# Substitutions in a minibinder against a PF04338 family protein

The target is a PF04338 family protein from Bacteriovoracales, possibly just one domain of it.

Target sequence: MTKLTITLFLLLTSFTTWSQEEVYTVIIRKQEVKKQSRWSLADWLATKRRISLMDQWLALNTESNIFEFVLDYSKFTFDEETSTPEKEFKSDVGKFKMYVTFLGLEAEADQNKSEIETRKLNLSARILGSSAQTTHFNLLFGKKWLNTKNYGDHAPLFFGIDGDLYLLNFLGLSGSFEKIKKKSANDYELTGEQSRYGAFLELWFLRLYYEKRFDHFYFKDTAGQNNRVKRDGDAFGIAIYL

Starting minibinder: SLIEKLIEIVINKFILQKKMHALLKKMAEAKKSGDPDSEKKVEEIREEMEKSFKKFLKTQASLIAQAIKEFLN

Modelled complex:
């Protein structure tokens, strides 16, 4: 017991010594490394144990790339739940993103044989982070186009948030949430939300990822009946960062 | 409009990023000099950074809240 206690104490004191490097020193060192520099959870562990909110912001908002482009393809396999029995579908999903520093333009389209095909076009405002390939969060605002078999076509506005958290230089977590603004068309009032979360492996310009996706659309008819279409499932995808 | 607010959010972030980059370089230079006054200069620079950051947070929180409110209306 005494030897173990001494060993644990020495390990703990060694770890705390490691954690005394100032965040601003790490930030300056990373700024000297050009493009593709990432700020990850491992970088936080190499810094001062106690980090102020400003220091966190400084670490995440280093020098940005002027231009960034992303090409993304995924296969989304989902169960579609309507007011009738559940059915499995597959969707091909393409995305394109372009950024000028912290402002972006994003487009997405899916193709499937289910009740709903979607397209979107939105602006992205990066509220936290320096680039698409580092820890970051964006606000999203734009328009969706929903082509449906039974509820007509709708073109609502939406607002959302998305982001990536890099745990290591090659591994991270992603998430998004989008809220569809109420829109009436073809005797139906559309509302809805879309959520995604997942994990990715990333090396240089290439990302491989897995996501859980939850698309919930509500079509309210003139009699007040609310018809829900759920697209809940899994996606595997690939993205190229340029 | 909502688009104008998103653009303002981005511009304010860009402006603060450039200011903070400059202040970090000044802090690193002051610390490197080894001058007895260097710790005082580092602290003064950090105080300016904190003041600017607090103002930025207030502005951004207000703009984000306004953007969300405008979307919901």
């Amino acid at each position: 017991m005494t030897k173990l206690t001494i060993t644990l104490f020495l390990l703990l004191t060694s770890f705390t010594t490691w954690s005394q490097e100032e965040v601003y020193t790490v930030i300056i060192r990373k700024q000297e490394v050009k493009k593709q520099s990432r700020w990850s959870l491992a970088d936080w562990l190499a810094t001062k144990r106690r980090i102020s909110l400003m220091d966190q912001w400084l670490a995440l908002n280093t020098e940005s790339n002027i231009f960034e482009f992303v090409l993304d393809y995924s296969k989304f396999t989902f169960d579609e739940e309507t007011s009738t029995p559940e059915k499995e579908f597959k969707s091909d999903v393409g995305k394109f993103k372009m950024y000028v520093t912290f402002l972006g333009l994003e487009a997405e389209a899916d193709q499937n044989k289910s009740e709903i095909e979607t397209r979107k076009l939105n602006l992205s405002a990066r509220i936290l982070g320096s680039s698409a390939q580092t820890t970051h969060f964006n606000l999203l605002f734009g328009k969706k186009w929903l082509n449906t078999k039974n509820y007509g076509d709708h073109a609502p506005l939406f607002f959302g948030i998305d982001g990536d958290l890099y745990l290591l230089n090659f591994l991270g977590l992603s998430g998004s949430f989008e809220k569809i603004k109420k829109k009436s068309a073809n005797d139906y009032e559309l509302t809805g939300e879309q959520s995604r979360y997942g994990a990715f492996l990333e090396l240089w310009f290439l990302r491989l990822y897995y996501e859980k996706r939850f698309d919930h659309f509500y079509f309210k008819d003139t009699a007040g009946q609310n018809n829900r279409v759920k697209r809940d499932g899994d996606a595997f995808g690939i993205a190229i960062y340029l | 409009s909502l688009i104008e607010k998103l653009i303002e959010i981005v511009i304010n972030k860009f402006i603060l990023q450039k200011k903070m980059h400059a202040l970090l370089k000044k802090m690193a230079e002051a610390k490197k000099s080894g001058d007895p006054d260097s710790e005082k200069k580092v602290e003064e620079i950090r105080e300016e950074m904190e003041k600017s950051f607090k103002k930025f947070l207030k502005t951004q929180a207000s703009l984000i809240a306004q953007a969300i409110k405008e979307f919901l209306n």

Every structure and binding outcome here is a computed prediction, not a measurement.

1. Binder F53, on the second helix, rests against L53, M54 and W57 of a target helix. Does F53T undermine the predicted binding of the parent sequence, here the starting design? Yes, it does. The variant cannot be placed reliably on the target, probably because small, polar threonine cannot cover this hydrophobic patch as an aromatic ring does.

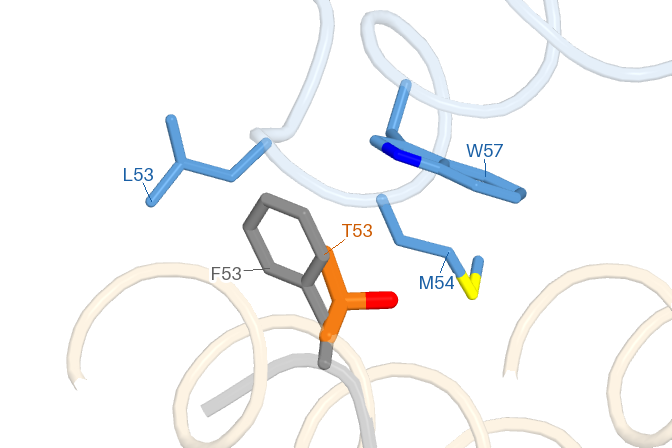
F53T beside target L53, M54 and W57, with the old side chain gray, the new one orange and target residues blue. In every panel, a dashed line is a polar contact in that particular model; a bond that most other predictions lack is treated as absent in the text.

2. K31, on the binder's first helix, lies against target Y24 and hydrogen-bonds to it. Is K31L predicted to improve on the parent sequence? No, they are roughly equal, so the parent sequence stays. Leucine makes no lasting contact with the target, suggesting that the lysine's interactions are dispensable.

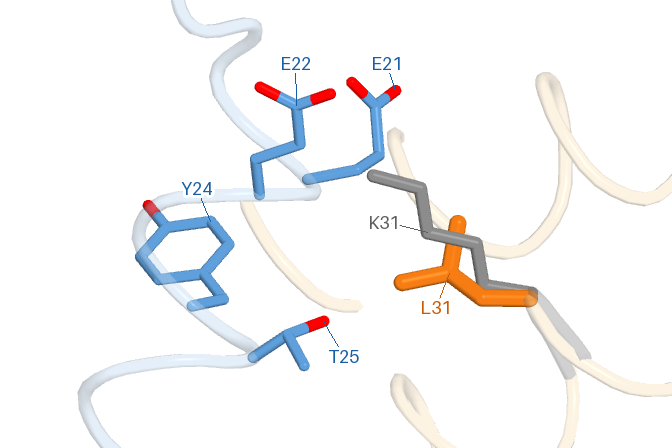
K31L with target E21, E22, Y24 and T25.

3. E50, on the binder's second helix, leans on target M54. In which direction does E50F push predicted binding? Downward. No dependable binding arrangement emerges. A ring might seem a natural partner for methionine, but its bulk or the lost charge may be a problem here.

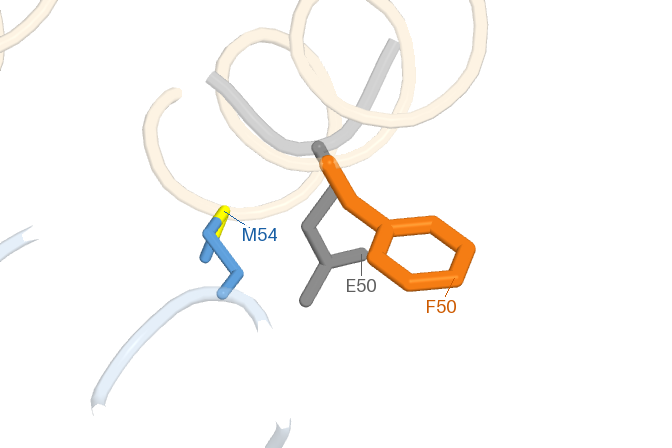
E50F next to target M54.

4. Does F53A, which removes the binder ring touching target L53, M54 and W57, sacrifice predicted binding strength? Yes, a great deal. The variant's position on the target becomes uncertain. Alanine is nonpolar and suits helices, so the likely trouble is that a methyl group fills too little space.

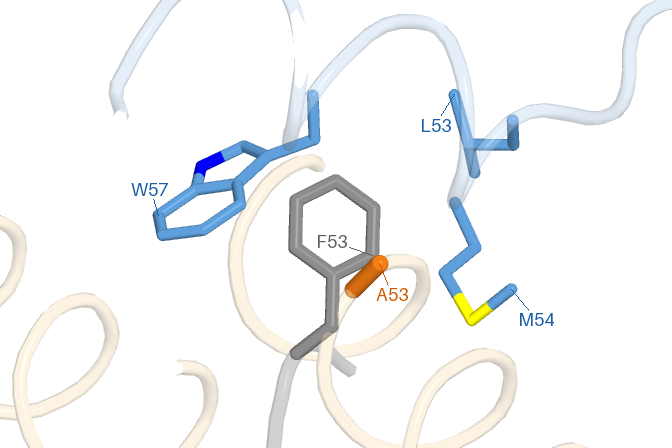
F53A with target L53, M54 and W57.

5. E50G removes the binder side chain beside target M54. How well is this variant expected to bind? Probably less well than the parent sequence, and the model finds no convincing placement for it. Glycine may loosen the helix, and like phenylalanine it gives up the negative charge.

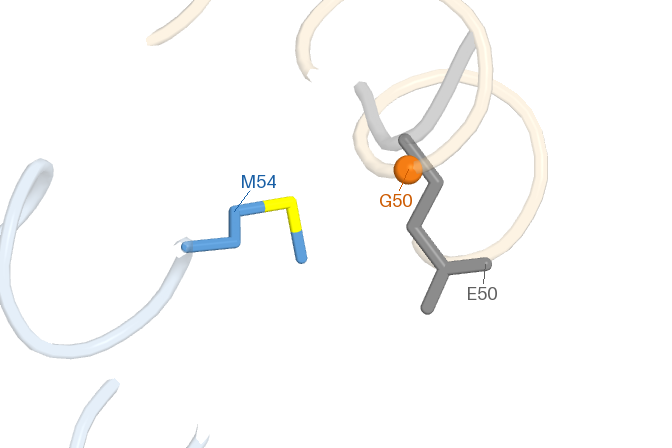
E50G beside target M54.

6. L2, at the start of the binder's first helix, touches F141 and F159 on the target's strands. Is L2I a predicted gain, a loss or neutral? A large gain, and this variant becomes the parent sequence. Isoleucine keeps both partners, while binder A67 now reaches target F159 and binder L6 loses touch with target F141. Branching closer to the backbone may seat the helices better, though these small shifts hardly explain so large an effect.

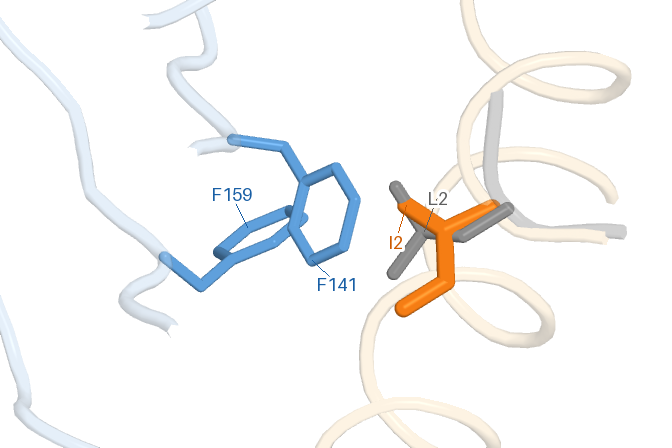
L2I with target F141 and F159.

7. F71, near the end of the binder's second helix, nestles among target F141, L157, F158, F159, K179 and K181, and its backbone hydrogen-bonds to K181. Does F71M undermine predicted binding? Yes, severely. Methionine retains only F141 and F159. Binder L72 picks up target F159, but binder A67 and I68 lose it. A flexible chain seems a poor replacement for a broad, flat ring here.

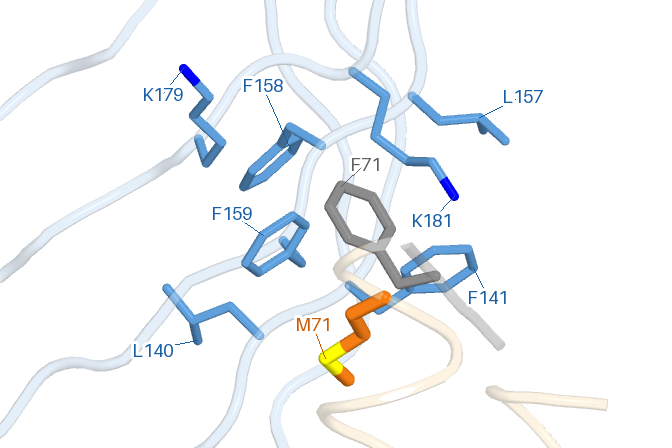
F71M among target L140, F141, L157, F158, F159, K179 and K181.

8. F53P puts proline where the binder meets target L53, M54 and W57. Is it a predicted improvement? No, it is a long step backward, with no trustworthy model of the complex. As with threonine and alanine, the missing ring is a likely cause, and proline may also distort the helix.

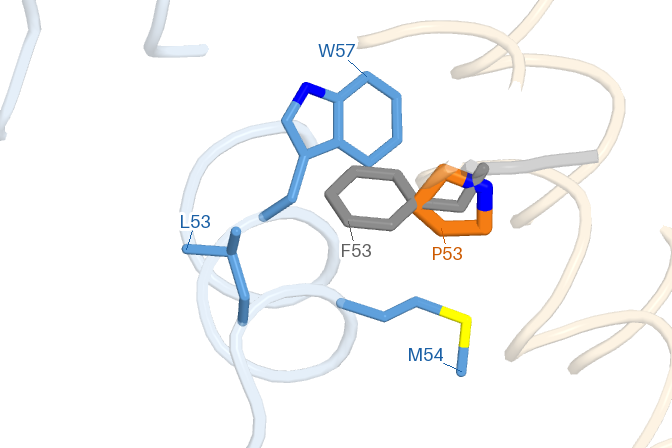
F53P, laid onto the parent sequence's pose, with target L53, M54 and W57.

9. E50D shortens the binder's acidic side chain beside target M54. Which way does it move predicted binding? Nowhere much, and it is not adopted. Aspartate only grazes M54, while binder I64 gains contact with target I127. Given the phenylalanine and glycine results, an acidic or polar group may matter more here than close contact with M54.

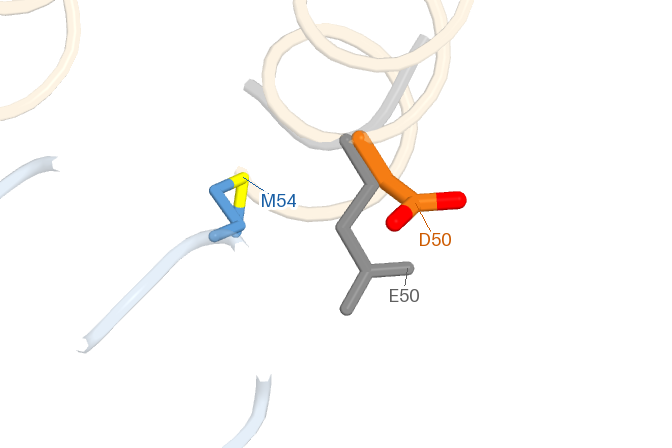
E50D next to target M54.

10. In the parent sequence, H21 on the binder's first helix hydrogen-bonds to E63 in a target loop. Does H21L sacrifice predicted strength? No, strength is preserved, though the substitution is not kept. Leucine settles against target T62, and binder Q17 loses its hydrogen bond to the T62 backbone. The new nonpolar contact may offset the lost bonds.

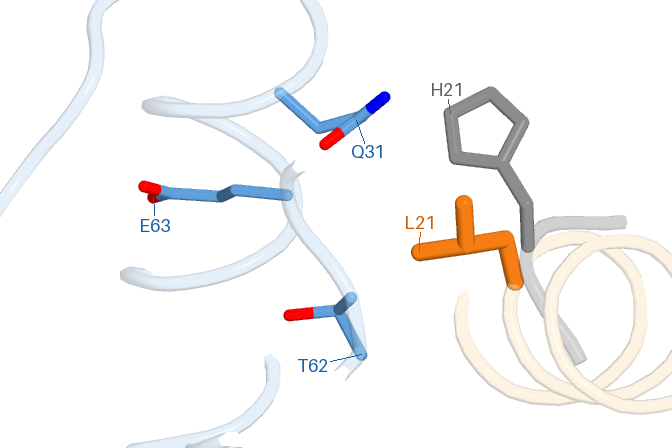
H21L with target Q31, T62 and E63.

11. K18, on the binder's first helix, has no persistent partner on the target. After K18R, how well should the binder bind? Probably about as well as before, so lysine stays. Arginine brushes target T62, and binder Q17 again loses its bond to that residue's backbone. Keeping the charge at a loosely engaged position apparently changes little.

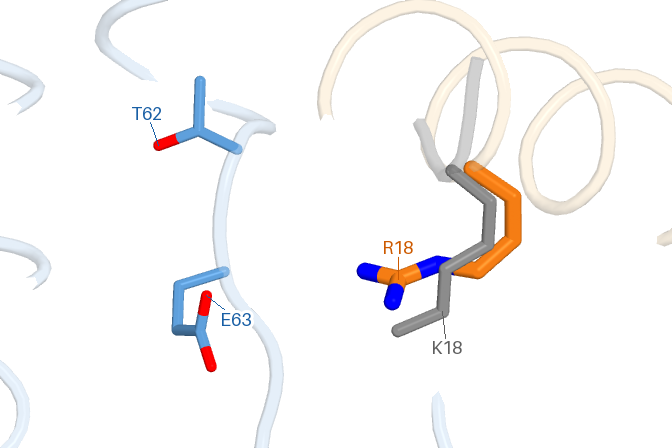
K18R near target T62 and E63.

12. L57, on the binder's second helix, only skims target L53. Does L57V count as a predicted gain, a loss or neutral? Neutral, and the parent sequence stands. The shorter valine has no stable contact with the target, so the leucine's light touch probably contributes little.

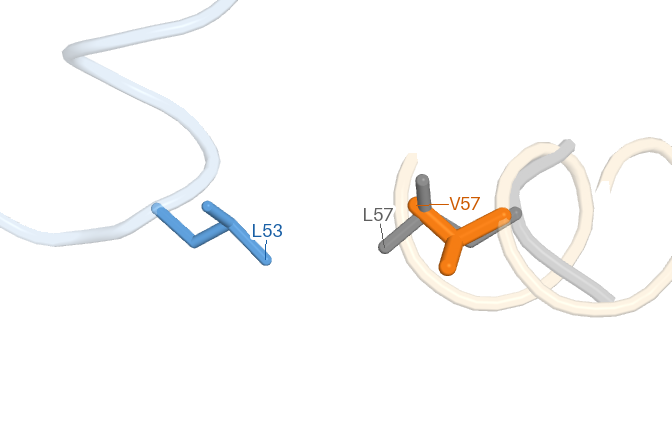
L57V near target L53.

13. N73, the binder's last residue, makes glancing contact with target K181. Does N73D undermine predicted binding? No, it keeps pace, without displacing the parent sequence. An acid could pair with that lysine, but the contact remains faint, perhaps because the chain end is mobile.

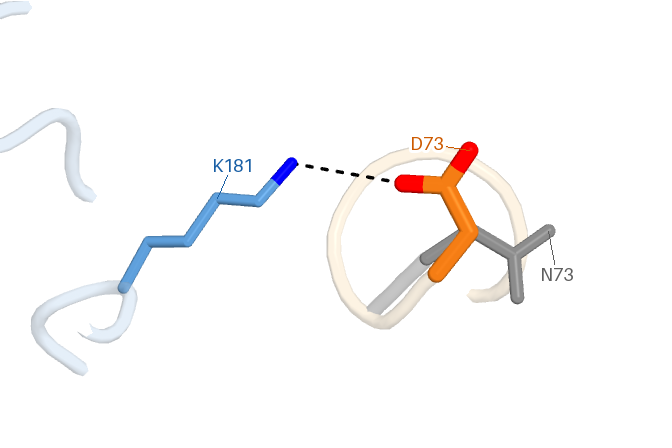
N73D beside target K181.

14. K13, midway along the binder's first helix, lies against target N61, F102 and I127, and hydrogen-bonds to N61 and the backbone of R126 and G129. Is K13Q predicted to be an improvement? Yes, and it joins L2I in the parent sequence. Glutamine keeps F102, I127 and the R126 backbone bond, trading N61 and G129 for hydrogen bonds to target W57 and the I127 backbone. Binder K18 also forms a salt bridge with target E63, and binder M20 reaches target W57. A neutral amide, which both donates and accepts hydrogen bonds, may suit this partly hydrophobic site better than a charge.

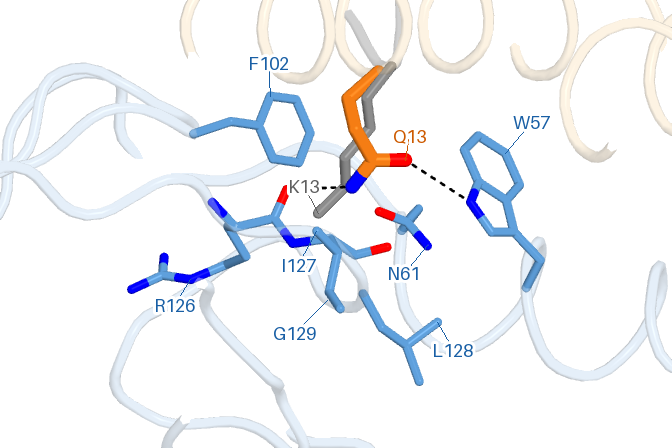
K13Q among target W57, N61, F102, R126, I127, L128 and G129.

15. M27, on the binder's first helix, sits against target Y24. Where does M27I take predicted binding? It stays about level, and methionine is retained. Isoleucine touches the same tyrosine, so either hydrophobic shape seems to serve.

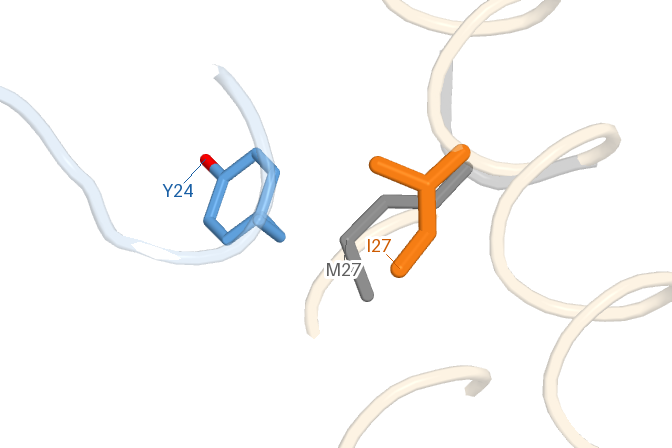
M27I beside target Y24.

16. M20, on the binder's first helix, now spans target W57 and L58. Does M20N sacrifice predicted strength? Yes, it does. Asparagine reaches only L58. Farther along, binder H21 loses the hydrogen bond it now makes to target Q31, and binder M27 parts from target Y24. A short, polar side chain probably supports this stretch less well against the target's hydrophobic helix.

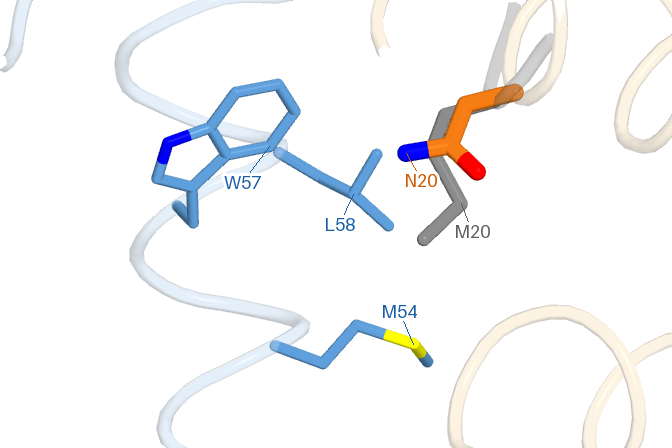
M20N with target M54, W57 and L58.

17. F71R replaces the binder ring lodged among target F141, L157, F158, F159, K179 and K181. How well is this variant expected to bind? Probably far less well than the parent sequence. Arginine keeps only F141, F159 and K181, without the backbone hydrogen bond. Binder Q13 also loses its bond to the target I127 backbone, and binder A67 leaves target F159. As with methionine, the ring's shape seems to be missed, and a positive charge near the target's lysines may add to the cost.

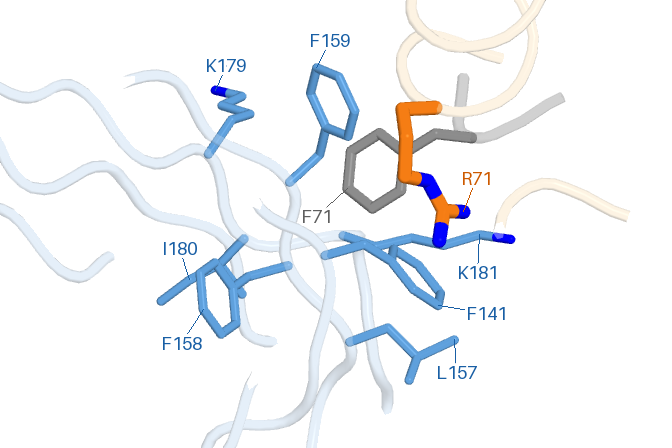
F71R among target F141, L157, F158, F159, K179, I180 and K181.

The best design is L2I+K13Q, which has a confidently modelled interface and is predicted to bind far better than the starting design.

Final sequence: SIIEKLIEIVINQFILQKKMHALLKKMAEAKKSGDPDSEKKVEEIREEMEKSFKKFLKTQASLIAQAIKEFLN

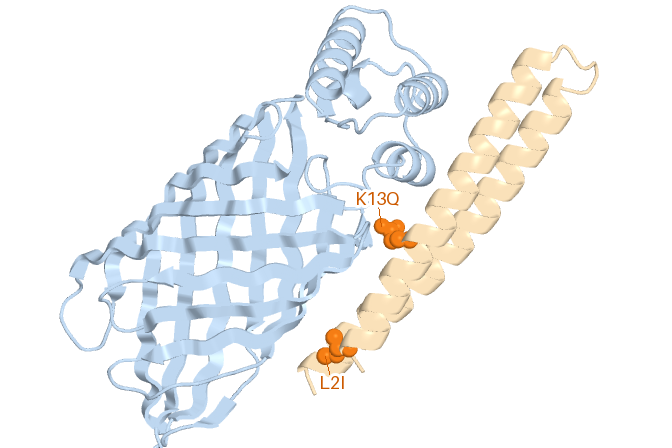
The final complex, with the target pale blue, the binder pale orange and the side chains that differ from the start as orange spheres.

Against this target, the predictions favor a binder that covers two hydrophobic areas. On the target helix bearing L53, M54, W57 and L58, they favor phenylalanine at binder position 53 and a long nonpolar side chain such as methionine at 20. On the target strands around F141 and F159, they favor phenylalanine at binder position 71 and isoleucine over leucine at 2. Between these areas, glutamine at binder position 13 does better than lysine, hydrogen-bonding to target W57 and the backbone of R126 and I127. Either acidic residue serves at binder position 50.

The predictions argue against small residues or proline at binder position 53, methionine or arginine at 71, asparagine at 20, and phenylalanine or glycine at 50. Binder positions 18, 21, 27, 31, 57 and 73 each tolerate the substitution tried, with no clear predicted benefit.